# How an antibody Fv fitted an AsnC/Lrp ligand-binding domain

The antibody covered a patch of glycine-rich loops and neighbouring strands, with acidic side chains toward one side and basic ones toward the other. This surface belonged to the transcription regulator AsnC/Lrp ligand binding domain-containing protein from Thermofilaceae. All structures and binding effects here were computed, not measured.

Target sequence, possibly one domain of the protein: MSEKITVYILVNTQVGKEDEVLKAIRSMEFVEEAYVVYGEFDIIAKLKLPALELLEQAVSNIRKMGGVTKTSTLITSSR

Starting Fv: VH: QVQLQQPGAELVKPGASVKLSCKASGYTFTDYYMNWVKQRPGQGLEWIGNINPNNGETNYNEKFKRKATLTVDTSSSTAYMQLSSLTSDDSAVYYCVRPLRRRENADYWGQGTLVTVSA VL: DIVMTQAAPSVSVTPGESVSISCRSSKSLPPGRRRNYLYWFLQRPGQSPQLLIYRLSNRASGVPDRFSGSGSGTAFTLRISRVEAEDVGVYYCLQFHGGRMTFGAGTKLELK

This is the structural model for those sequences.
Amino acid sequence: MSEKITVYILVNTQVGKEDEVLKAIRSMEFVEEAYVVYGEFDIIAKLKLPALELLEQAVSNIRKMGGVTKTSTLITSSR
Amino acid sequence: QVQLQQPGAELVKPGASVKLSCKASGYTFTDYYMNWVKQRPGQGLEWIGNINPNNGETNYNEKFKRKATLTVDTSSSTAYMQLSSLTSDDSAVYYCVRPLRRRENADYWGQGTLVTVSA
Amino acid sequence: DIVMTQAAPSVSVTPGESVSISCRSSKSLPPGRRRNYLYWFLQRPGQSPQLLIYRLSNRASGVPDRFSGSGSGTAFTLRISRVEAEDVGVYYCLQFHGGRMTFGAGTKLELK
Repeated sequence: MSEKITVYILVNTQVGKEDEVLKAIRSMEFVEEAYVVYGEFDIIAKLKLPALELLEQAVSNIRKMGGVTKTSTLITSSR
Repeated sequence: QVQLQQPGAELVKPGASVKLSCKASGYTFTDYYMNWVKQRPGQGLEWIGNINPNNGETNYNEKFKRKATLTVDTSSSTAYMQLSSLTSDDSAVYYCVRPLRRRENADYWGQGTLVTVSA
Repeated sequence: DIVMTQAAPSVSVTPGESVSISCRSSKSLPPGRRRNYLYWFLQRPGQSPQLLIYRLSNRASGVPDRFSGSGSGTAFTLRISRVEAEDVGVYYCLQFHGGRMTFGAGTKLELK
């Protein structure tokens, strides 16, 4: 039995690009859900990864999107 | 305190090129798009384009696509705009602008560079 | 693309009285959303533009409460009450849309 790893990626965007970036993030493999939020970041994305080595590519793919200025990654603890 | 430093003036000849600089300080340069805005004497503001220092993505107003080229040097926190094939219509003040993000309540403008195209 | 129109190139007001400056967009923002990226700027003579209002109705840092922004759909208004001499300058509306900045042509405020 393999368990997926839950990761949250926080994303900042250029003003006015939030919905376009959200749509792009929601289309990505392993993204379970994503929302525009209010706070220090503009978007939160929840990913379920089959292996942690896939995280770097997921972050890189988000950072290449037009309108993305910053990402921050939170890896959930097993506890 | 955020600052955008621009040279005060550039005098250039018709047909030449000029490269305008905008040195940023007081914030993480790669976290914000840098925008450029033109204002001819006695006239309004025109958006030229922007650049994302994080990944080099550029967006141009179609009017300026063949006139302006936007670049950045992240090691010096400096944005550049090159204007090519200068004519008298290019004589203007050029501002660099770091716009606010959605939840912020302040933006930042450079003091502008006056470009004068004169024979 | 969006076009921003300020139909009045200038307005005149007696000091101490109120004035409104209008701005219209060629395209409506989605109804029921709070993501209206309409901004108002003041450019005083010889100065860089100064932010007054962001996201339709929020005052920028240090801007007195006699400045207010309002509007919906395609029609937007900057109201200035108790106009003072320091308010003289050109007022621009700005829309962010699709990562682009679109300015109105400006409205010059003059004192009578």

Numbering is sequential along each chain and does not follow an antibody scheme. Binder residues carry VH or VL, and unprefixed residues belong to the target. Each variant was built on and compared with the best design so far, called the reference.

## 1. VL R35G

VL R35, in CDR-L1, formed a salt bridge with D19. With glycine there, the binder was predicted to bind less tightly, and the change was dropped. No reliable bound structure emerged, so the cause could have been the missing charge pair, a floppier loop, or both.

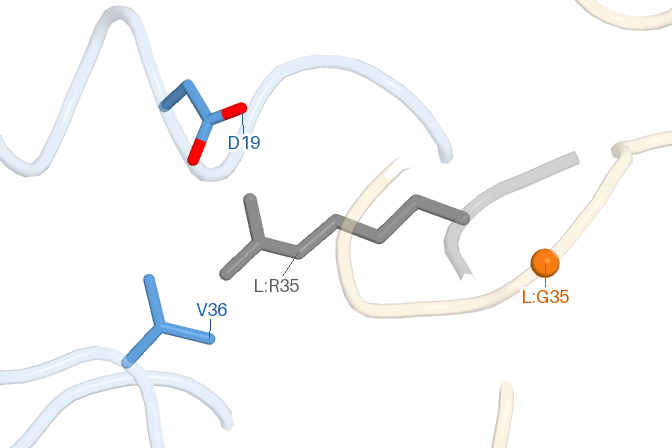
VL R35G near D19 and V36, with the old side chain gray, the new residue orange and target residues blue. Only one of the repeated predictions is pictured each time, with dashes for its possible hydrogen bonds; some don't hold up in repeat predictions, and the text doesn't count them.

## 2. VH N55W

VH N55, in CDR-H2, hydrogen-bonded to the backbone of R63. Upon the change to tryptophan, the complex was predicted to form more readily, and this variant became the reference.

Tryptophan kept that bond and also lay against K64, while VH N54 gained a hydrogen bond to the T69 backbone. An indole ring can cover the hydrocarbon stretch of a lysine, which probably helped here.

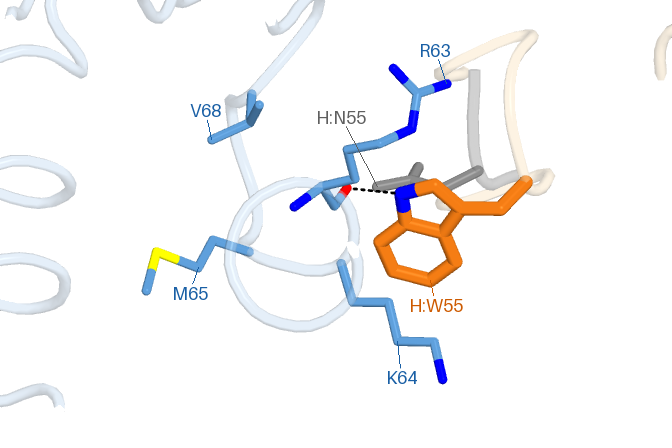
VH N55W with R63, K64, M65 and V68.

## 3. VH Y33I and VL G98S

VH Y33, in CDR-H1, rested against Q14, G67 and T69 and hydrogen-bonded to the G67 backbone. VL G98, in CDR-L3, grazed G16 and K17. The computed outcome was negative for binding, and the reference stood.

Isoleucine still met Q14 and T69 but lost G67, serine made only glancing contacts, and several hydrogen bonds elsewhere shifted. Losing the tyrosine was a plausible cause, though neither change was tested alone.

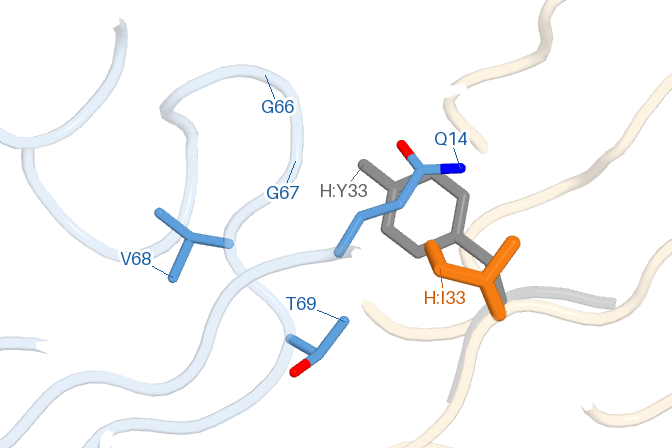
VH Y33I with Q14, G67 and T69.

## 4. VH N54D and VH E57N

In CDR-H2, VH N54 hydrogen-bonded to R63 and the T69 backbone, while VH E57 now only brushed G66 and G67. The binder ended up with far worse predicted binding, and the pair was discarded.

Aspartate formed a salt bridge with R63, VH N57 skimmed G66, and VH W55 lost its backbone hydrogen bond. These modest shifts did not readily explain so large a drop.

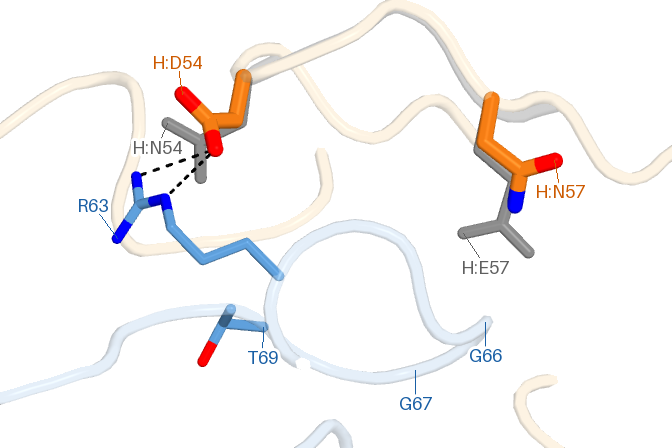
VH N54D and VH E57N with R63, G66, G67 and T69.

## 5. VH Y33L and VH R101H

VH Y33 sat against Q14, G67 and T69, and VH R101, in CDR-H3, leaned on N12. For this variant, predicted binding deteriorated sharply, so neither change was kept.

The binder could not be placed with confidence. Leucine lacks tyrosine's hydroxyl, and histidine is shorter than arginine and mostly neutral, so either could have contributed.

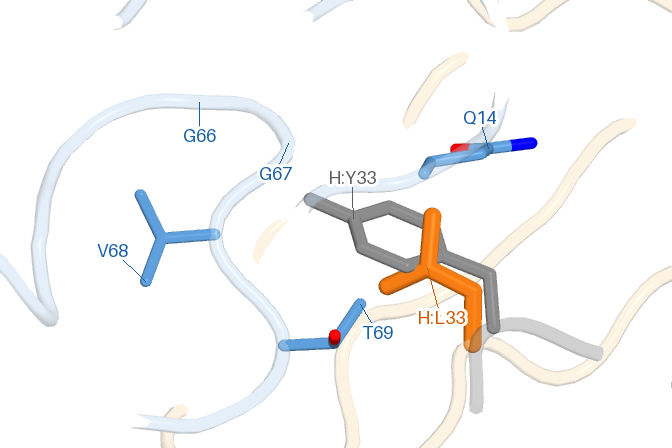
VH Y33L with Q14, G67 and T69.

## 6. VL G99L

VL G99, in CDR-L3, lay just within reach of Q14, V15 and K17. Replacing it with leucine loosened the binder's modelled grip, and glycine stayed.

Leucine did settle against Q14 and K17, so extra contact was not enough. A greasy side chain may have suited these polar neighbours poorly, or the loop may have needed glycine's backbone freedom.

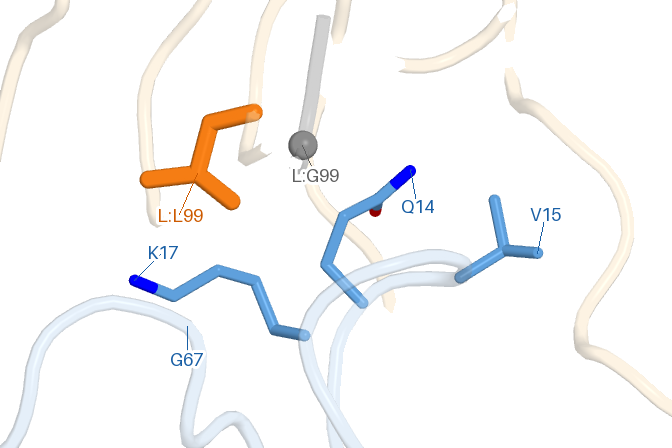
VL G99L with Q14, V15, K17 and G67.

## 7. VH Y32L and VL Y37L

VH Y32, in CDR-H1, had no lasting target contact. VL Y37, in CDR-L1, covered V15, G16 and E18 and hydrogen-bonded to E18. With leucine at both positions, the binder was predicted to bind far less tightly, and both tyrosines stayed.

No dependable pose was found. The old contacts pointed toward VL Y37, but VH Y32 might also have supported its own loop.

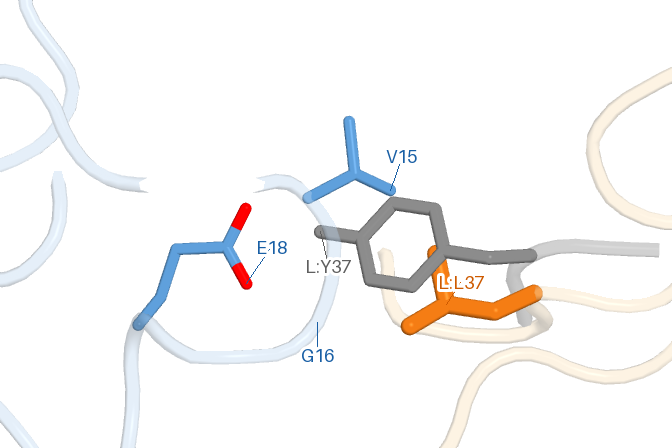
VL Y37L with V15, G16 and E18.

## 8. VH N54D

VH N54, hydrogen-bonded to R63 and the T69 backbone, was now changed alone. The complex was predicted to form about as readily, and the reference remained.

Aspartate exchanged those bonds for a salt bridge with R63, apparently an even trade. This suggested that the loss in variant 4 involved VH E57N.

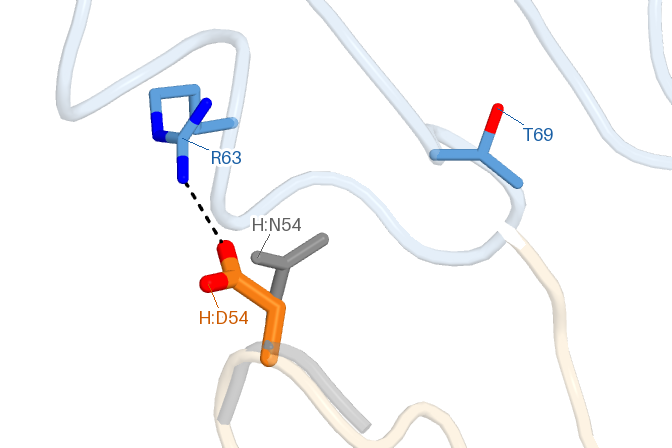
VH N54D with R63 and T69.

## 9. VH E57L and VH R102W

VH E57 skirted G66 and G67. VH R102, in CDR-H3, lay against E18, hydrogen-bonded to the V37 backbone and formed a salt bridge with D42. The computed outcome was strongly negative for binding, and the variant was set aside.

Its bound structure was uncertain. Tryptophan cannot supply arginine's charge in that acidic spot, but VH E57L could also have been responsible.

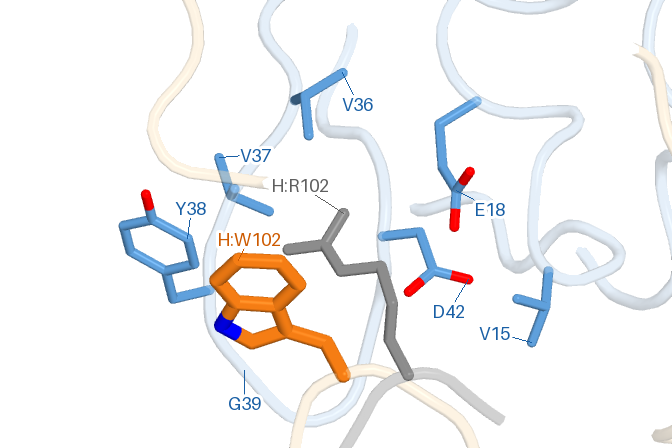
VH R102W with E18, V37, Y38 and D42.

## 10. VH N54K and VL G99I

VH N54 bonded to R63 and the T69 backbone, and VL G99 lightly met Q14, V15 and K17. The binder ended up binding far worse in the prediction, so neither change went forward.

There was no trustworthy pose to inspect. Lysine may have repelled R63, and isoleucine may have posed the same problem as leucine in variant 6.

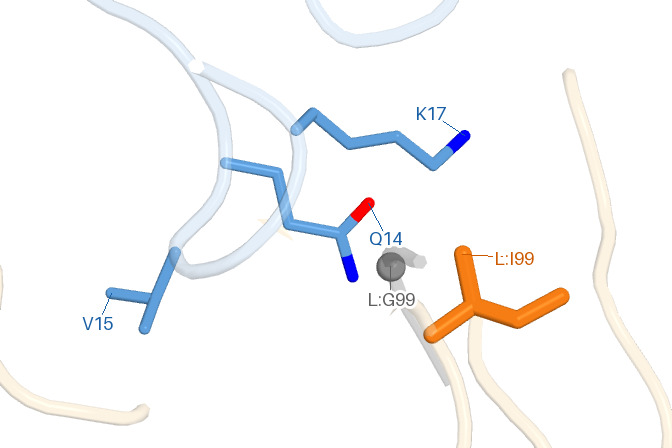
VL G99I with Q14, V15 and K17.

## 11. VH R103Y and VL R35N

VH R103, in CDR-H3, rested on Y38 and G39, and VL R35 paired with D19. For this variant, predicted binding persisted roughly unchanged, and the reference was retained.

Tyrosine kept contact with Y38, asparagine made no stable contact, and VL R55 lost a hydrogen bond to Y38. Either the D19 salt bridge was dispensable, making glycine itself the problem in variant 1, or the tyrosine compensated for its loss.

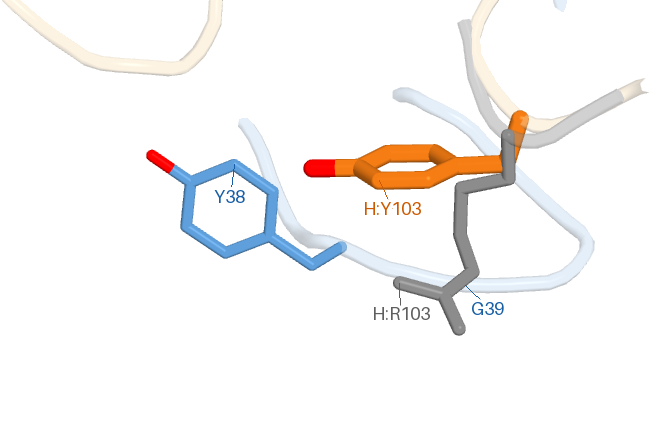
VH R103Y with Y38 and G39.

## 12. VL Y37Q

VL Y37 spanned V15, G16 and E18, with a hydrogen bond to E18. Changing it to glutamine loosened the predicted grip, so tyrosine was kept.

Glutamine merely grazed V15, and the bond from VL R55 to Y38 disappeared. A flexible amide apparently could not replace a flat ring that covered the surface while positioning a hydroxyl.

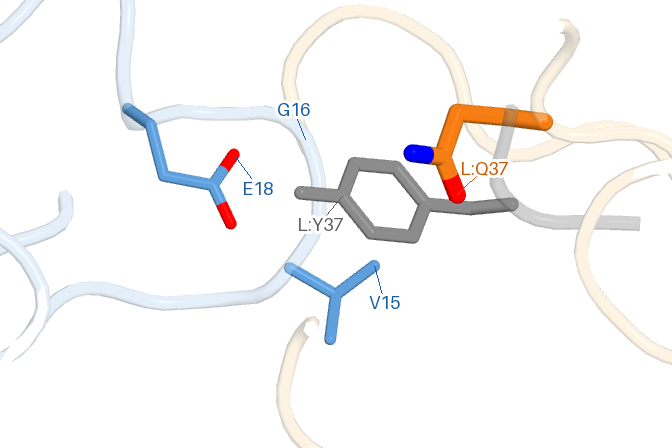
VL Y37Q with V15, G16 and E18.

## 13. VH N54D and VH R103S

VH N54 still bonded to R63 and the T69 backbone, and VH R103 lay over Y38 and G39. With aspartate and serine, the binder was predicted to bind more tightly, and both entered the reference.

Aspartate formed its R63 salt bridge, serine tucked against G39 and hydrogen-bonded to its backbone, and VL R35 added packing against D19. Since VH N54D alone had been neutral, serine probably made the difference, alone or together with it. A small polar residue may have fitted this loop more easily.

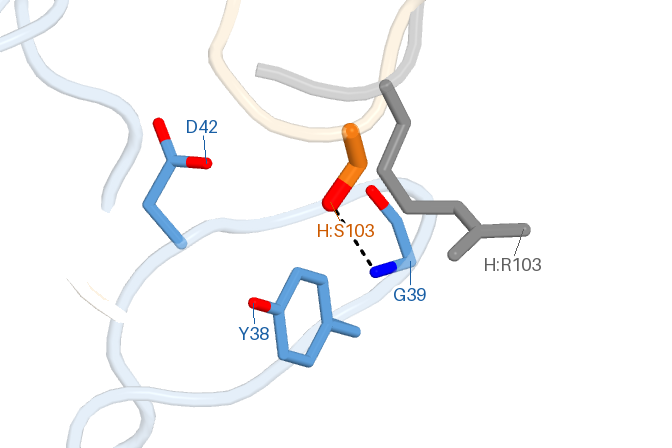
VH R103S with Y38, G39 and D42.

## 14. VH N52D and VL F96I

VH N52, in CDR-H2, hydrogen-bonded to the V68 backbone, and VL F96, in CDR-L3, pressed on V15. Upon these changes, the complex was predicted to form much less readily, and both were rejected.

Isoleucine still reached V15, but aspartate lost the V68 bond. Unlike asparagine, a charged aspartate cannot donate a hydrogen bond to a backbone carbonyl. That was one possible cause, though the pair left the blame unresolved.

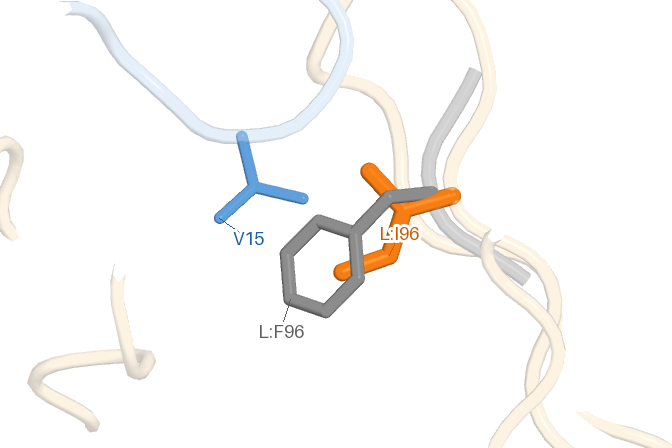
VL F96I beside V15.

## 15. VH W55N

VH W55 bonded to the R63 backbone and covered K64. Restoring the original asparagine was computed to be strongly negative for binding, and tryptophan stayed.

This time asparagine held no consistent contact, not even its original backbone bond. The result supported the idea that the large ring anchored CDR-H2 to the target.

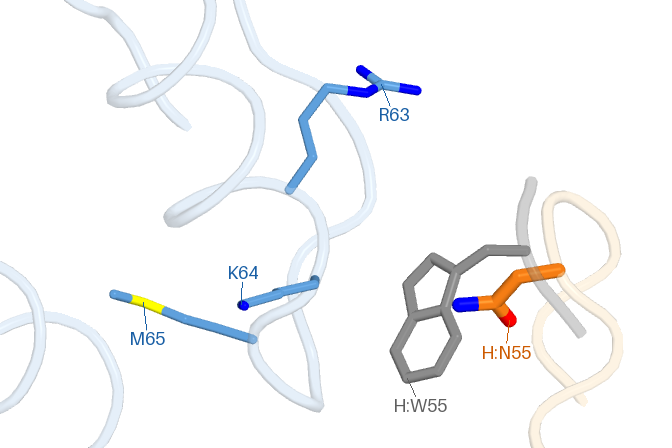
VH W55N with R63, K64 and M65.

## 16. VH R101L and VL F96M

In the current reference, VH R101 packed against and hydrogen-bonded to N12, bonded to the G39 and E40 backbones, and paired with D42. VL F96 sat on V15. The binder ended up with better predicted binding, and this variant became the reference.

Leucine nestled against N12 and T69, and methionine kept the V15 contact. In CDR-H1, VH D31 lost its T69 bond and switched its salt bridge from K70 to R63, the VH T30 backbone bonded to R63, and VH Y32 met K70. VH S103 lost its G39 bond.

Arginine's polar contacts may not have repaid the cost of burying its charge, or flexible methionine may have fitted V15 better. Neither change was isolated.

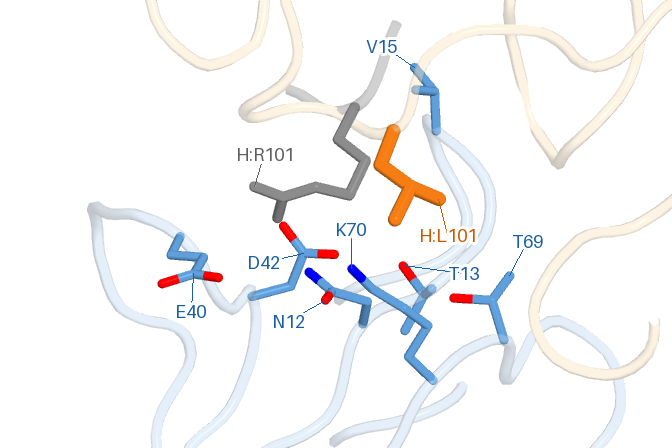
VH R101L with N12, E40, D42 and T69.

## 17. VH E57N

VH E57 had only marginal contact with G66 and G67. For the asparagine variant, predicted binding deteriorated greatly, and glutamate was kept.

No convincing pose remained. The result echoed variant 4, but the sparse contacts did not explain it. Longer-range attraction to the target's basic side was one possibility.

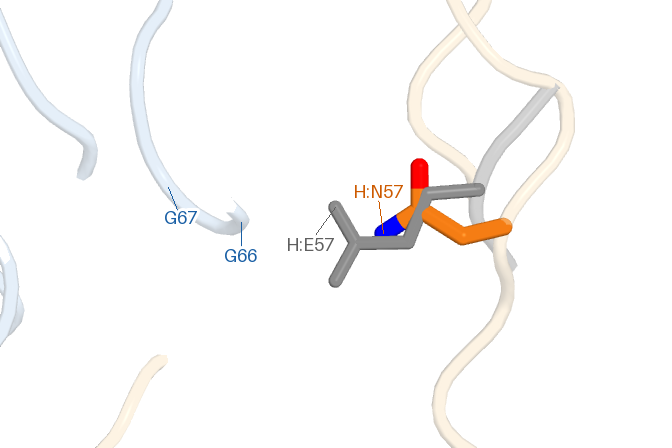
VH E57N with G66 and G67.

## 18. VH D31K and VH Y32A

VH D31 formed a salt bridge with R63, and both it and VH Y32 lay against K70. Changing them to lysine and alanine greatly loosened the modelled grip, and the reference stood.

The binder's placement became uncertain. A positive charge facing R63 and K70 was probably unfavorable, and alanine removed the ring beside K70, but their shares could not be separated.

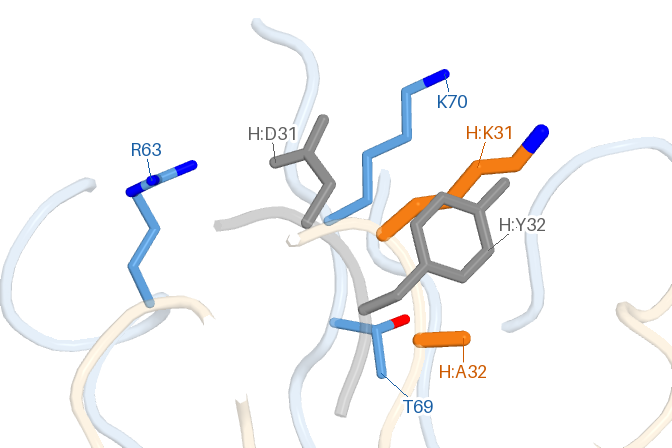
VH D31K and VH Y32A with R63, T69 and K70.

## The final design and what this target favored

Variant 16 was the best overall, carrying VH N54D, VH N55W, VH R101L, VH R103S and VL F96M. It was predicted to bind far better than the start, with a confidently modelled interface.

Final Fv: VH: QVQLQQPGAELVKPGASVKLSCKASGYTFTDYYMNWVKQRPGQGLEWIGNINPDWGETNYNEKFKRKATLTVDTSSSTAYMQLSSLTSDDSAVYYCVRPLLRSENADYWGQGTLVTVSA VL: DIVMTQAAPSVSVTPGESVSISCRSSKSLPPGRRRNYLYWFLQRPGQSPQLLIYRLSNRASGVPDRFSGSGSGTAFTLRISRVEAEDVGVYYCLQMHGGRMTFGAGTKLELK

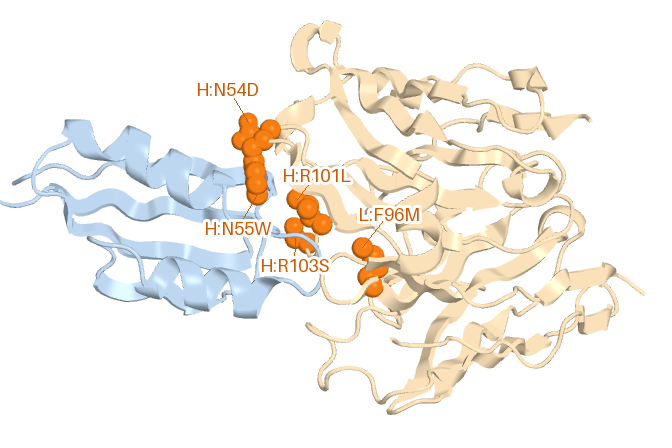
The final complex, with the target pale blue, the binder pale orange and side chains that differ from the start as orange spheres.

On the basic side, the predictions most clearly favored tryptophan at VH 55, against K64, and glutamate at VH 57. VH 54 accepted asparagine or aspartate beside R63. Paired changes also suggested keeping acidic VH D31, aromatic VH Y32 and VH Y33, and the amide of VH N52.

Around V15 and E18, they favored tyrosine at VL 37, with glycine at VL 99 and a hydrophobic residue at VL 96, methionine in the best design. In CDR-H3, the preferred combination was leucine at VH 101, arginine at VH 102 facing D42, and a small serine at VH 103, which in the final model bonded to the E40 backbone.

The predictions argued against glycine at VL 35, bulky aliphatic residues at VL 99 and asparagine at VH 57. With less certainty, they also disfavored lysines facing R63 and aliphatic replacements for the interface tyrosines.